# Nanobody edits at a helical face of ComFB

Target, competence protein ComFB from a Bacillota bacterium: MHIRNAMEIVVRANLEEIVQHGDKYGVEDICTCERCLLDIMALALNKLPPRYVVCDQGEAYVRSSALDQQFKVDTLFAVLNAVRVVQANPRH

Starting nanobody (VHH): QVQLVESGGGLVQAGGSLRLSCAASGFTFNDYPMYWYRQAPGKEREWVAAIDETDIVSEYADSVKGRFTISRDNAKNTVYLQMNSLKPEDTAVYYCYVEERREYWGQGTQVTVSA

Backbone model:
Amino acid sequence: MHIRNAMEIVVRANLEEIVQHGDKYGVEDICTCERCLLDIMALALNKLPPRYVVCDQGEAYVRSSALDQQFKVDTLFAVLNAVRVVQANPRH
Amino acid sequence: QVQLVESGGGLVQAGGSLRLSCAASGFTFNDYPMYWYRQAPGKEREWVAAIDETDIVSEYADSVKGRFTISRDNAKNTVYLQMNSLKPEDTAVYYCYVEERREYWGQGTQVTVSA
């Protein structure tokens, strides 16, 4: 049993969407190396309210379907901004 | 200091249209996404629409999707909400919002849609 920030799951899902459909989001040639992906996730997570949960024997059951519309857009924009920041100044 | 000033509200018949404006100052407008919220009497403030800083990505609450359009003019530091096919349930005070280090809200503009 341990605690985890459930927002890691939501942020990762948004990042995967943006990487897959970069033209839809106005971002191209996103670096997907481990350092850049972790930098993006850290920047986005630091701008979002944490949602700590107790994990018993598996992943926290927090999927995007449980979030309201405002929270979904806030998360998307935080991740999108983080992608743009890392893309402009990568550390690899 | 950050300032947001909404305008363009009024009384309109159902099916009509209004265009709201929000003049922004006191921060680097082009660096931040902009939001519209609304609050009907006796209800909690709810998100309506958002537009990212690059004017490429806009998102809408399900209740207004297809009827409302958010846009921005970065040369004028202004965000707009074009509201079409208005319904009585759209009656609310509409607020412009930005998060620049902290939350900033405009004073709001009243929209009243008569049946």

The site is mostly helical. Target residues V73, L76, F77 and L80 form a hydrophobic strip, with Q69 and Q70 at one end, N81 and R84 at the other, and K24, Y25 and G26 alongside. The binder initially meets it mainly through CDR2, with P33 of CDR1 and framework residues Y37, W47 and D62. Numbering is sequential along each chain, not by an antibody scheme.

All structures and binding effects here are model predictions, and experiments might show otherwise. Each step edits the parent sequence, meaning the best binder so far.

## CDR2 and the edge of CDR1

Step 1 combines Y35->L, T54->S and E59->D, and is predicted to bind far worse than the parent sequence. In the parent, Y35 grazes target V73, D74 and F77, T54 hydrogen-bonds to target R84, and E59 lies against target V73 and L76. All three side chains shrink, which may cost packing, but the variant has no reliable pose to show this.

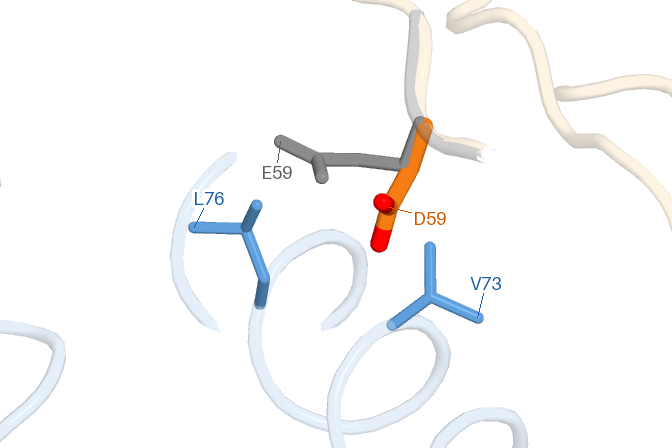
E59->D overlaid on the parent pose near target V73 and L76, with the old side chain gray, the new one orange and target residues blue. The close-ups each come from a single predicted structure, whose polar contacts are dashed; the discussion ignores those that don't recur across predictions.

Step 2, D52->I with E53->D, brings a large decline in predicted affinity. Both original acids form salt bridges with target R84, while D52 also contacts target F77 and E53 hydrogen-bonds to target N81. No dependable pose emerges, but removing one charge and shortening the other side chain plausibly weakens the hold on R84.

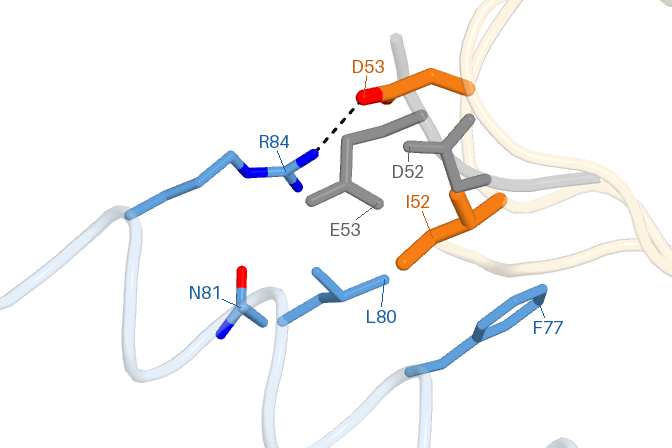
D52->I and E53->D with target F77, L80, N81 and R84.

For the step 3 variant, I56->A with E59->A, we would expect much weaker binding. Alanine trims away most of the side chains that rest on target G26 (from I56) and on V73 and L76 (from E59). Lost surface contact is a reasonable inference, though the variant's placement is uncertain.

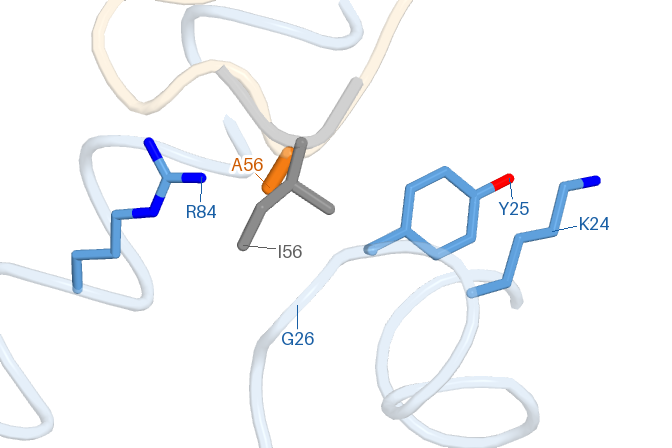
I56->A with target K24, Y25, G26 and R84.

Step 4 joins D52->I, E53->D and I56->W, and is also predicted to bind far worse than the parent. It adds a bulky indole where I56 meets target G26, and again yields no trustworthy pose. The two edits shared with step 2 already fare badly, so tryptophan evidently does not rescue them.

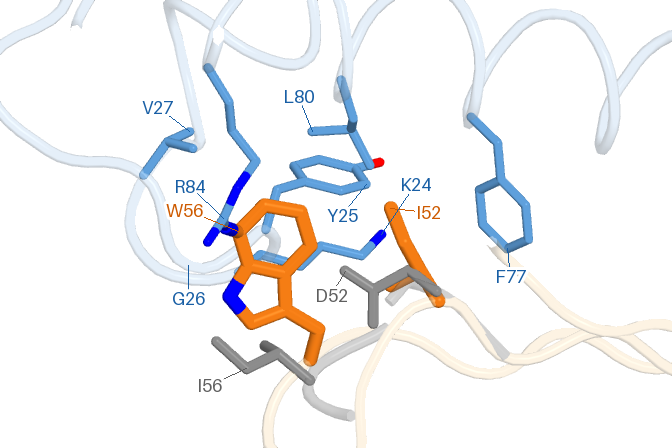
D52->I and I56->W with target Y25, G26, F77 and R84 among the residues drawn.

With T54->V, step 5 leaves predicted affinity about level, and the parent is retained. Valine keeps threonine's shape but lacks its hydroxyl, so the hydrogen bond to target R84 disappears and only a glancing contact remains. That bond appears to contribute little.

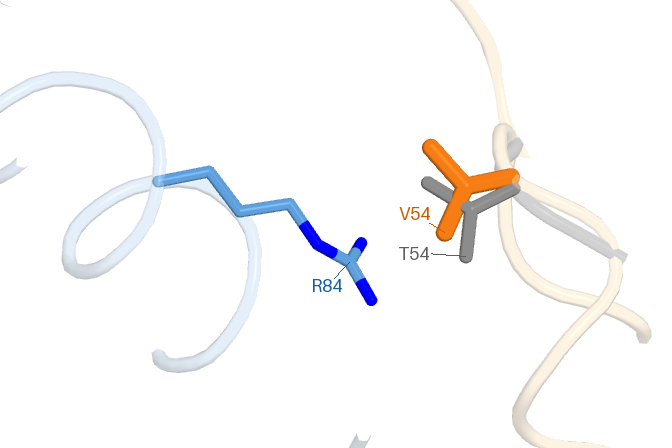
T54->V beside target R84.

For P33->F in step 6, binding is expected to be weaker than the parent's. Proline in CDR1 sits against target F77, and the phenylalanine variant cannot be placed with confidence. The larger ring may crowd F77, or the loop may need proline's rigidity.

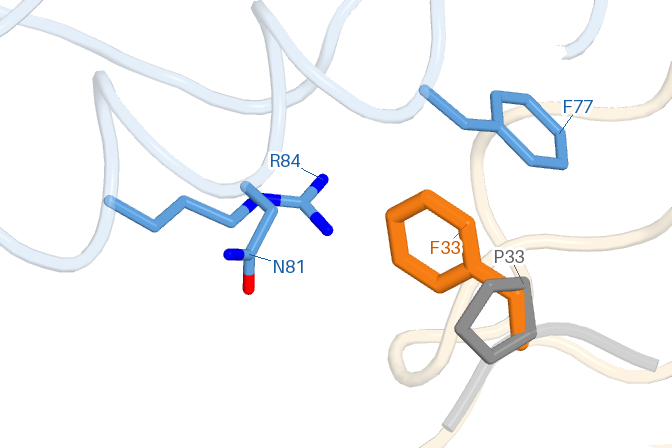
P33->F with target F77, N81 and R84.

Step 7, P33->L with V57->I, is predicted to bind far worse than the parent. P33 and V57 both contact target F77, and V57 also reaches Y25 and L80. The edits add hydrophobic bulk around what may already be a snug fit, but the pose is unresolved and neither edit can be singled out.

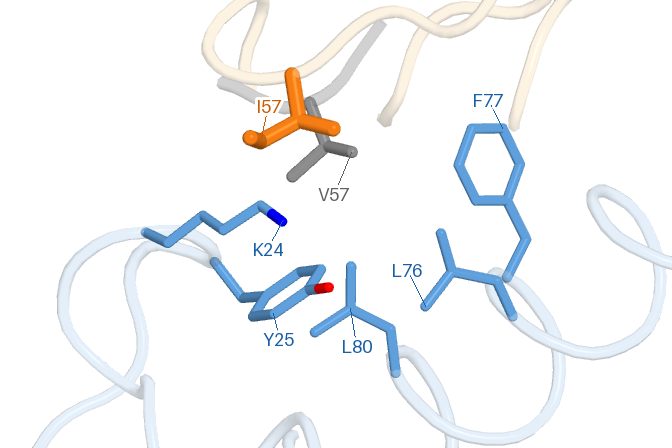
V57->I overlaid on the parent pose, with target K24, Y25, L76, F77 and L80.

In step 8, D52->Y with E59->F sharply lowers predicted affinity. Aromatic rings might seem suited to the target's hydrophobic strip, which both original residues touch. However, tyrosine cannot replace the salt bridge from D52 to target R84, and the rings may not fit. No firm pose distinguishes these explanations.

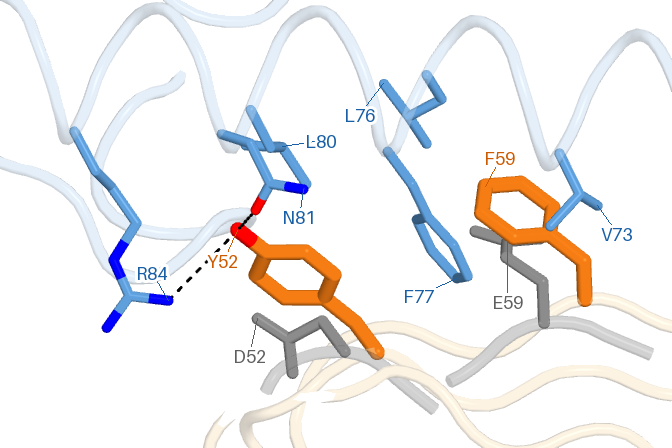
D52->Y and E59->F with target V73, L76, F77, L80 and R84 among the residues drawn.

For step 9, which makes Y35->F, D52->F and T54->D, we would expect weaker binding. Position 35 loses its hydroxyl near target D74, and an acid effectively moves from position 52 to 54, both of which contact target R84 in the parent. The pose is uncertain, but the relocated charge does not appear to compensate for the other edits.

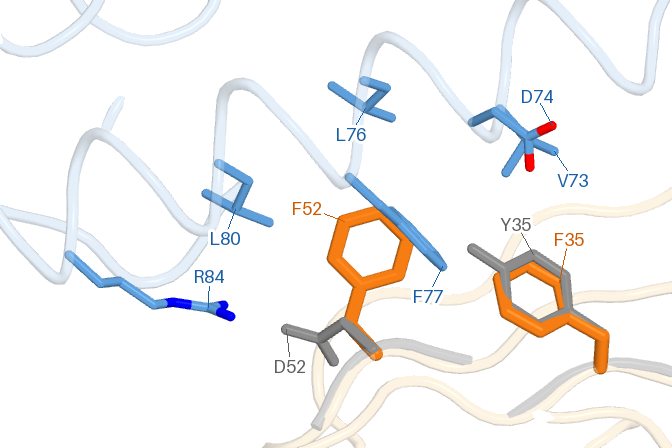
D52->F and Y35->F overlaid on the parent pose, with target V73, D74, F77 and R84 among the residues drawn.

Step 10 pairs Y35->F with E59->L and is predicted to bind far worse than the parent. Both edits remove polar groups, at positions that touch target V73. No reliable pose results, and greater hydrophobicity alone seems insufficient on this part of the strip.

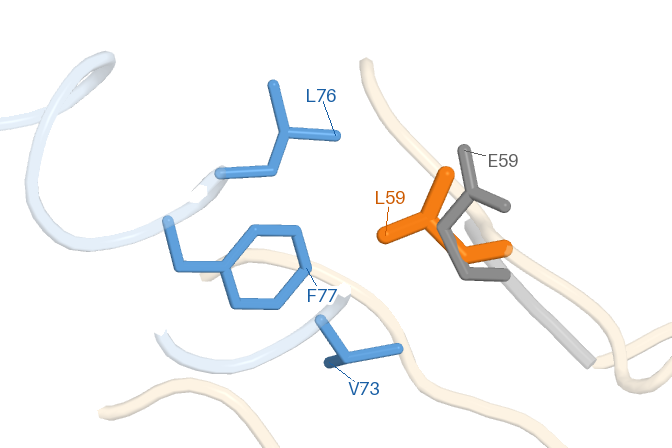
E59->L with target V73, L76 and F77.

## Charges along the target helix

Step 11 makes D52->E, T54->R and E99->K, and improves predicted affinity. The longer E52 keeps the salt bridge to target R84 and the contact with F77 while also reaching L80, a plausible source of the gain. R54 lies against target R84 despite their like charges, and CDR3 position 99 has no steady target contact before or after. Elsewhere, binder E59 gains contact with F77 and E53 loses its salt bridge. No edit is isolated, and all three pass into the new parent sequence.

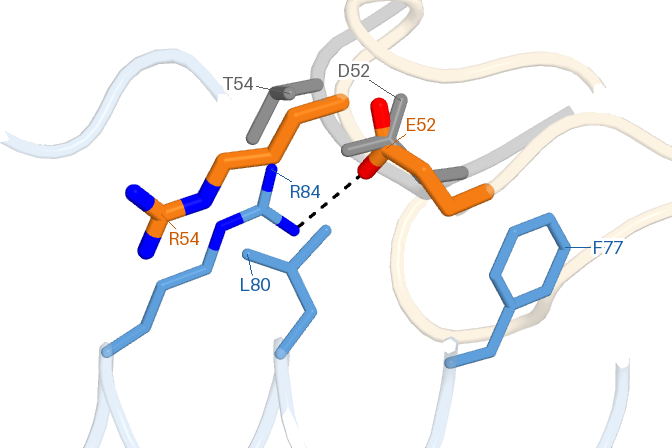
D52->E and T54->R with target F77, L80 and R84.

For step 12, S58->A with E59->K, binding is expected to be stronger than the parent's, and both edits are carried forward. K59 keeps contact with target V73 and F77 but leaves L76, and binder D62 loses its backbone hydrogen bond to target Q69. Position 58 makes no steady contact in either form. These contacts do not explain the gain, although lysine, like glutamate, offers a long flexible chain with a charged tip.

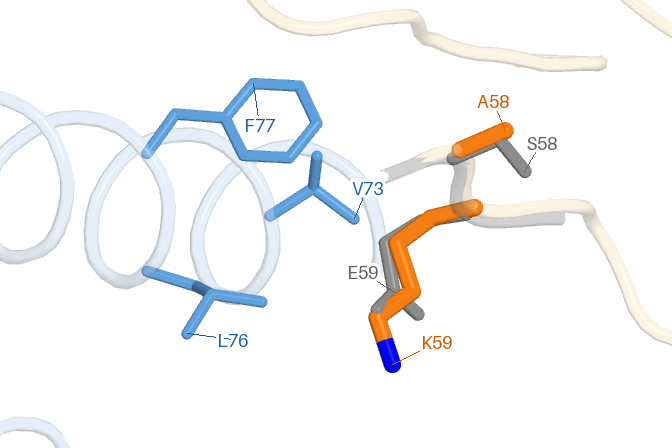
E59->K and S58->A with target V73, L76 and F77.

## Position 35 and the central strip

Step 13, Y35->R with V57->L, is predicted to bind far worse than the parent. Y35, which by now hydrogen-bonds to target D74, gives way to an arginine that forms a salt bridge there. L57 keeps target Y25 and F77 but trades L80 for L76. The new contacts look reasonable and do not account for so large a loss.

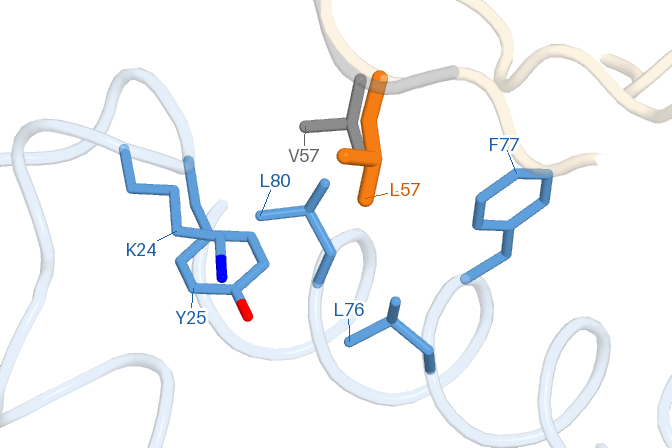
V57->L with target K24, Y25, L76, F77 and L80.

Step 14 tests Y35->R alone, and predicted affinity again falls steeply, this time without a dependable pose. Arginine is therefore sufficient for a large loss, leaving the effect of V57->L unknown. A long charged side chain may be hard to accommodate here, even with target D74 nearby.

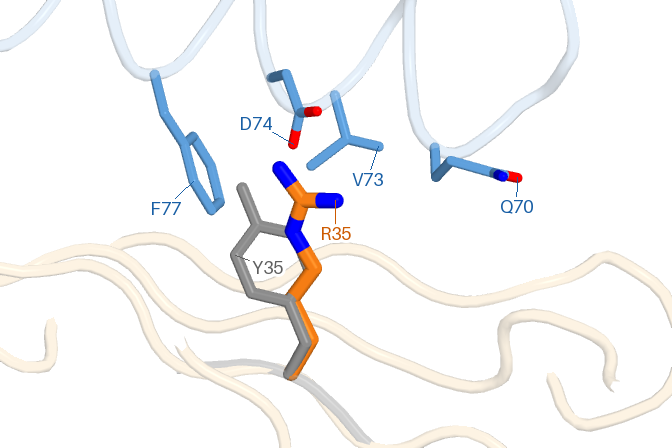
Y35->R overlaid on the parent pose, with target Q70, V73, D74 and F77.

For Y35->T in step 15, we would expect stronger binding, and this variant becomes the parent. Threonine hydrogen-bonds to target Q70 in place of D74. Binder W47 gains a hydrogen bond to Q70, Y97 comes to rest on it, and A50 shifts from target F77 to V73. Meanwhile, binder Y37 loses its packing on Q70 and K59 leaves F77. A small polar residue seems to let the binder settle around Q70.

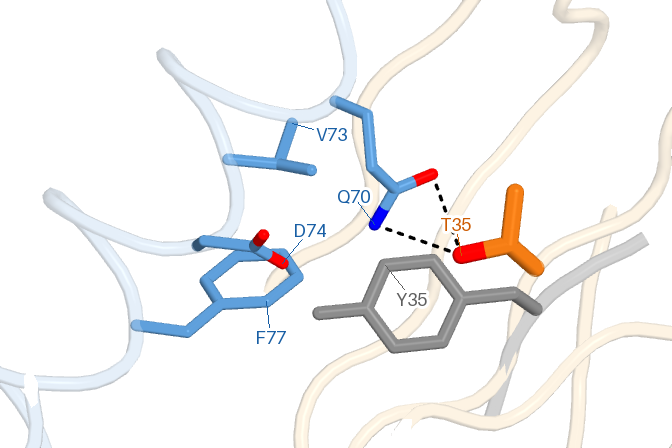
Y35->T with target Q70, V73, D74 and F77.

## The Q70 and R84 ends of the site

Step 16 combines E52->L and Y97->L, and is predicted to bind far worse than the parent. Leucine cannot maintain the salt bridge from E52 to target R84, and at position 97 it removes the ring lying against target Q70. Either loss could matter, and the variant has no reliable pose.

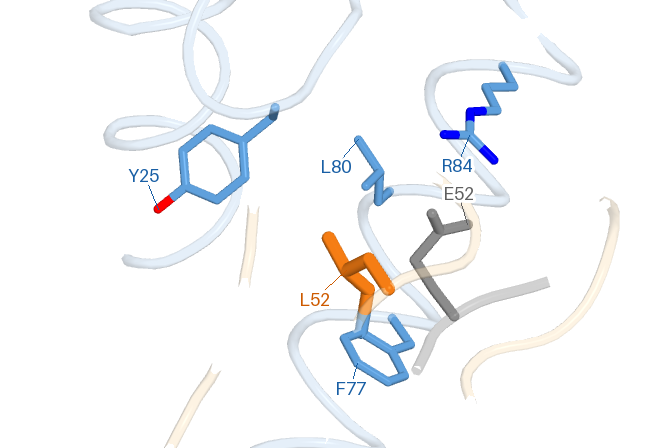
E52->L with target Y25, F77, L80 and R84.

In step 17, E53->Q leaves predicted affinity essentially unchanged and is not carried forward. E53 now only brushes target F77 and N81. Glutamine sits more fully against N81, while binder Y37 regains packing on target Q70 and K59 on F77. The charge at 53 appears dispensable in this parent, consistent with its salt bridge having gone in step 11.

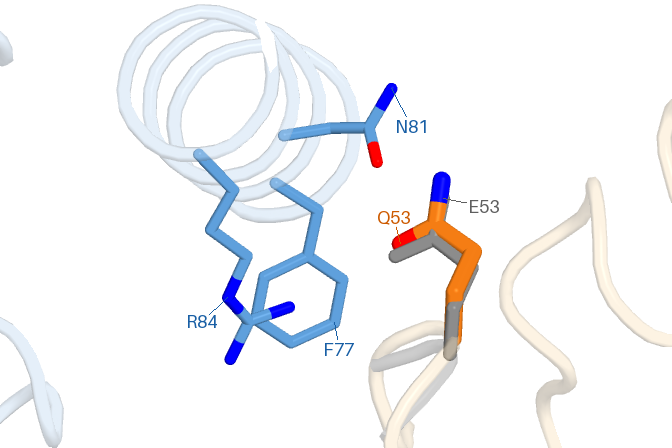
E53->Q with target F77, N81 and R84.

For step 18, R54->E with Y97->L, binding is expected to be much weaker. Replacing the like charge beside target R84 with an acid looks favorable in principle, but the variant cannot be placed reliably. Y97->L, shared with step 16, may be responsible through lost contact with target Q70, though it is never tested alone.

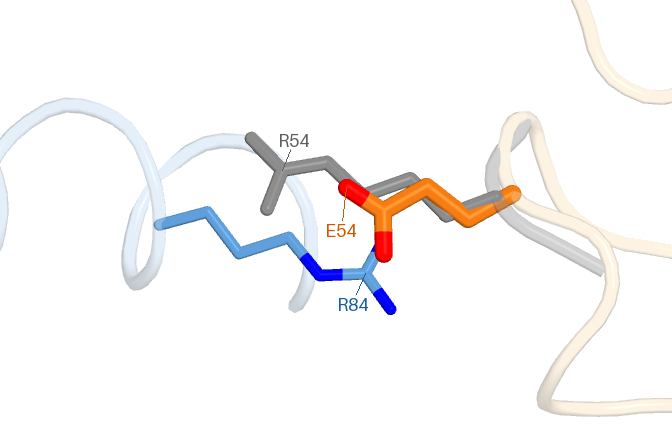
R54->E overlaid on the parent pose beside target R84.

Step 19 makes A50->V, E52->F and R54->E, and is predicted to bind far worse than the parent. Valine adds bulk where A50 meets target V73, and the acid near target R84 moves from 52 to 54. The pose is unresolved, but as in step 9, an acid at 54 does not appear to rescue a variant carrying phenylalanine at 52.

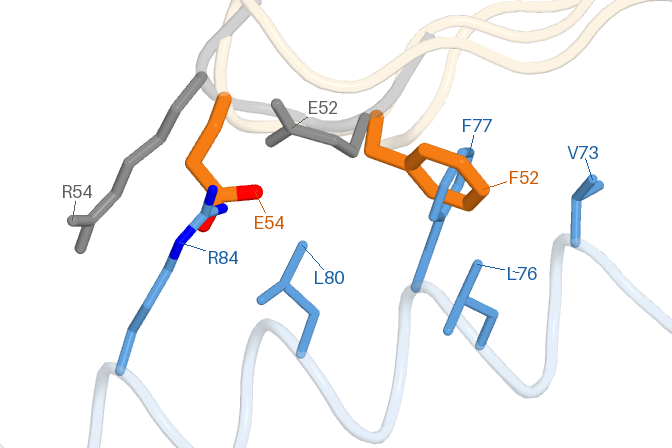
E52->F and R54->E overlaid on the parent pose, with target V73, L76, F77, L80 and R84.

## What the site favors

The best design overall comes from step 15 and carries Y35->T, D52->E, T54->R, S58->A, E59->K and E99->K. It is predicted to bind far better than the start, with moderate confidence in the modelled interface.

Final sequence: QVQLVESGGGLVQAGGSLRLSCAASGFTFNDYPMTWYRQAPGKEREWVAAIEERDIVAKYADSVKGRFTISRDNAKNTVYLQMNSLKPEDTAVYYCYVKERREYWGQGTQVTVSA

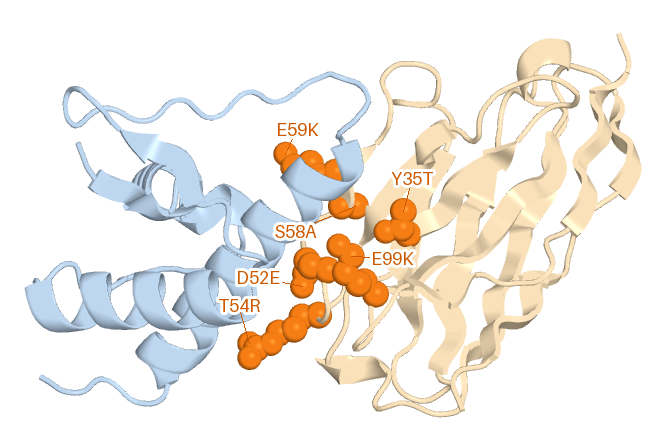
The final complex, with the target pale blue, the binder pale orange and side chains that differ from the start as orange spheres.

Around target Q70, the predictions favor a small polar residue at binder position 35, supported by aromatic Y37, W47 and Y97. Threonine at 35 is the only gain traced to a single edit. Along the hydrophobic strip, they favor keeping compact P33, A50 and V57, with a long charged side chain at 59, where lysine is tolerated even near target K24. At target R84, they favor an acid at binder position 52, with glutamate also covering target F77 and L80. Positions 53 and 54 appear more permissive, each accepting the loss of a charge or hydroxyl.

The predictions disfavor arginine at 35 and phenylalanine at 33. They also weigh against hydrophobic or aromatic replacements at 52 and 59, and against leucine at 97, although those are tested only alongside other edits.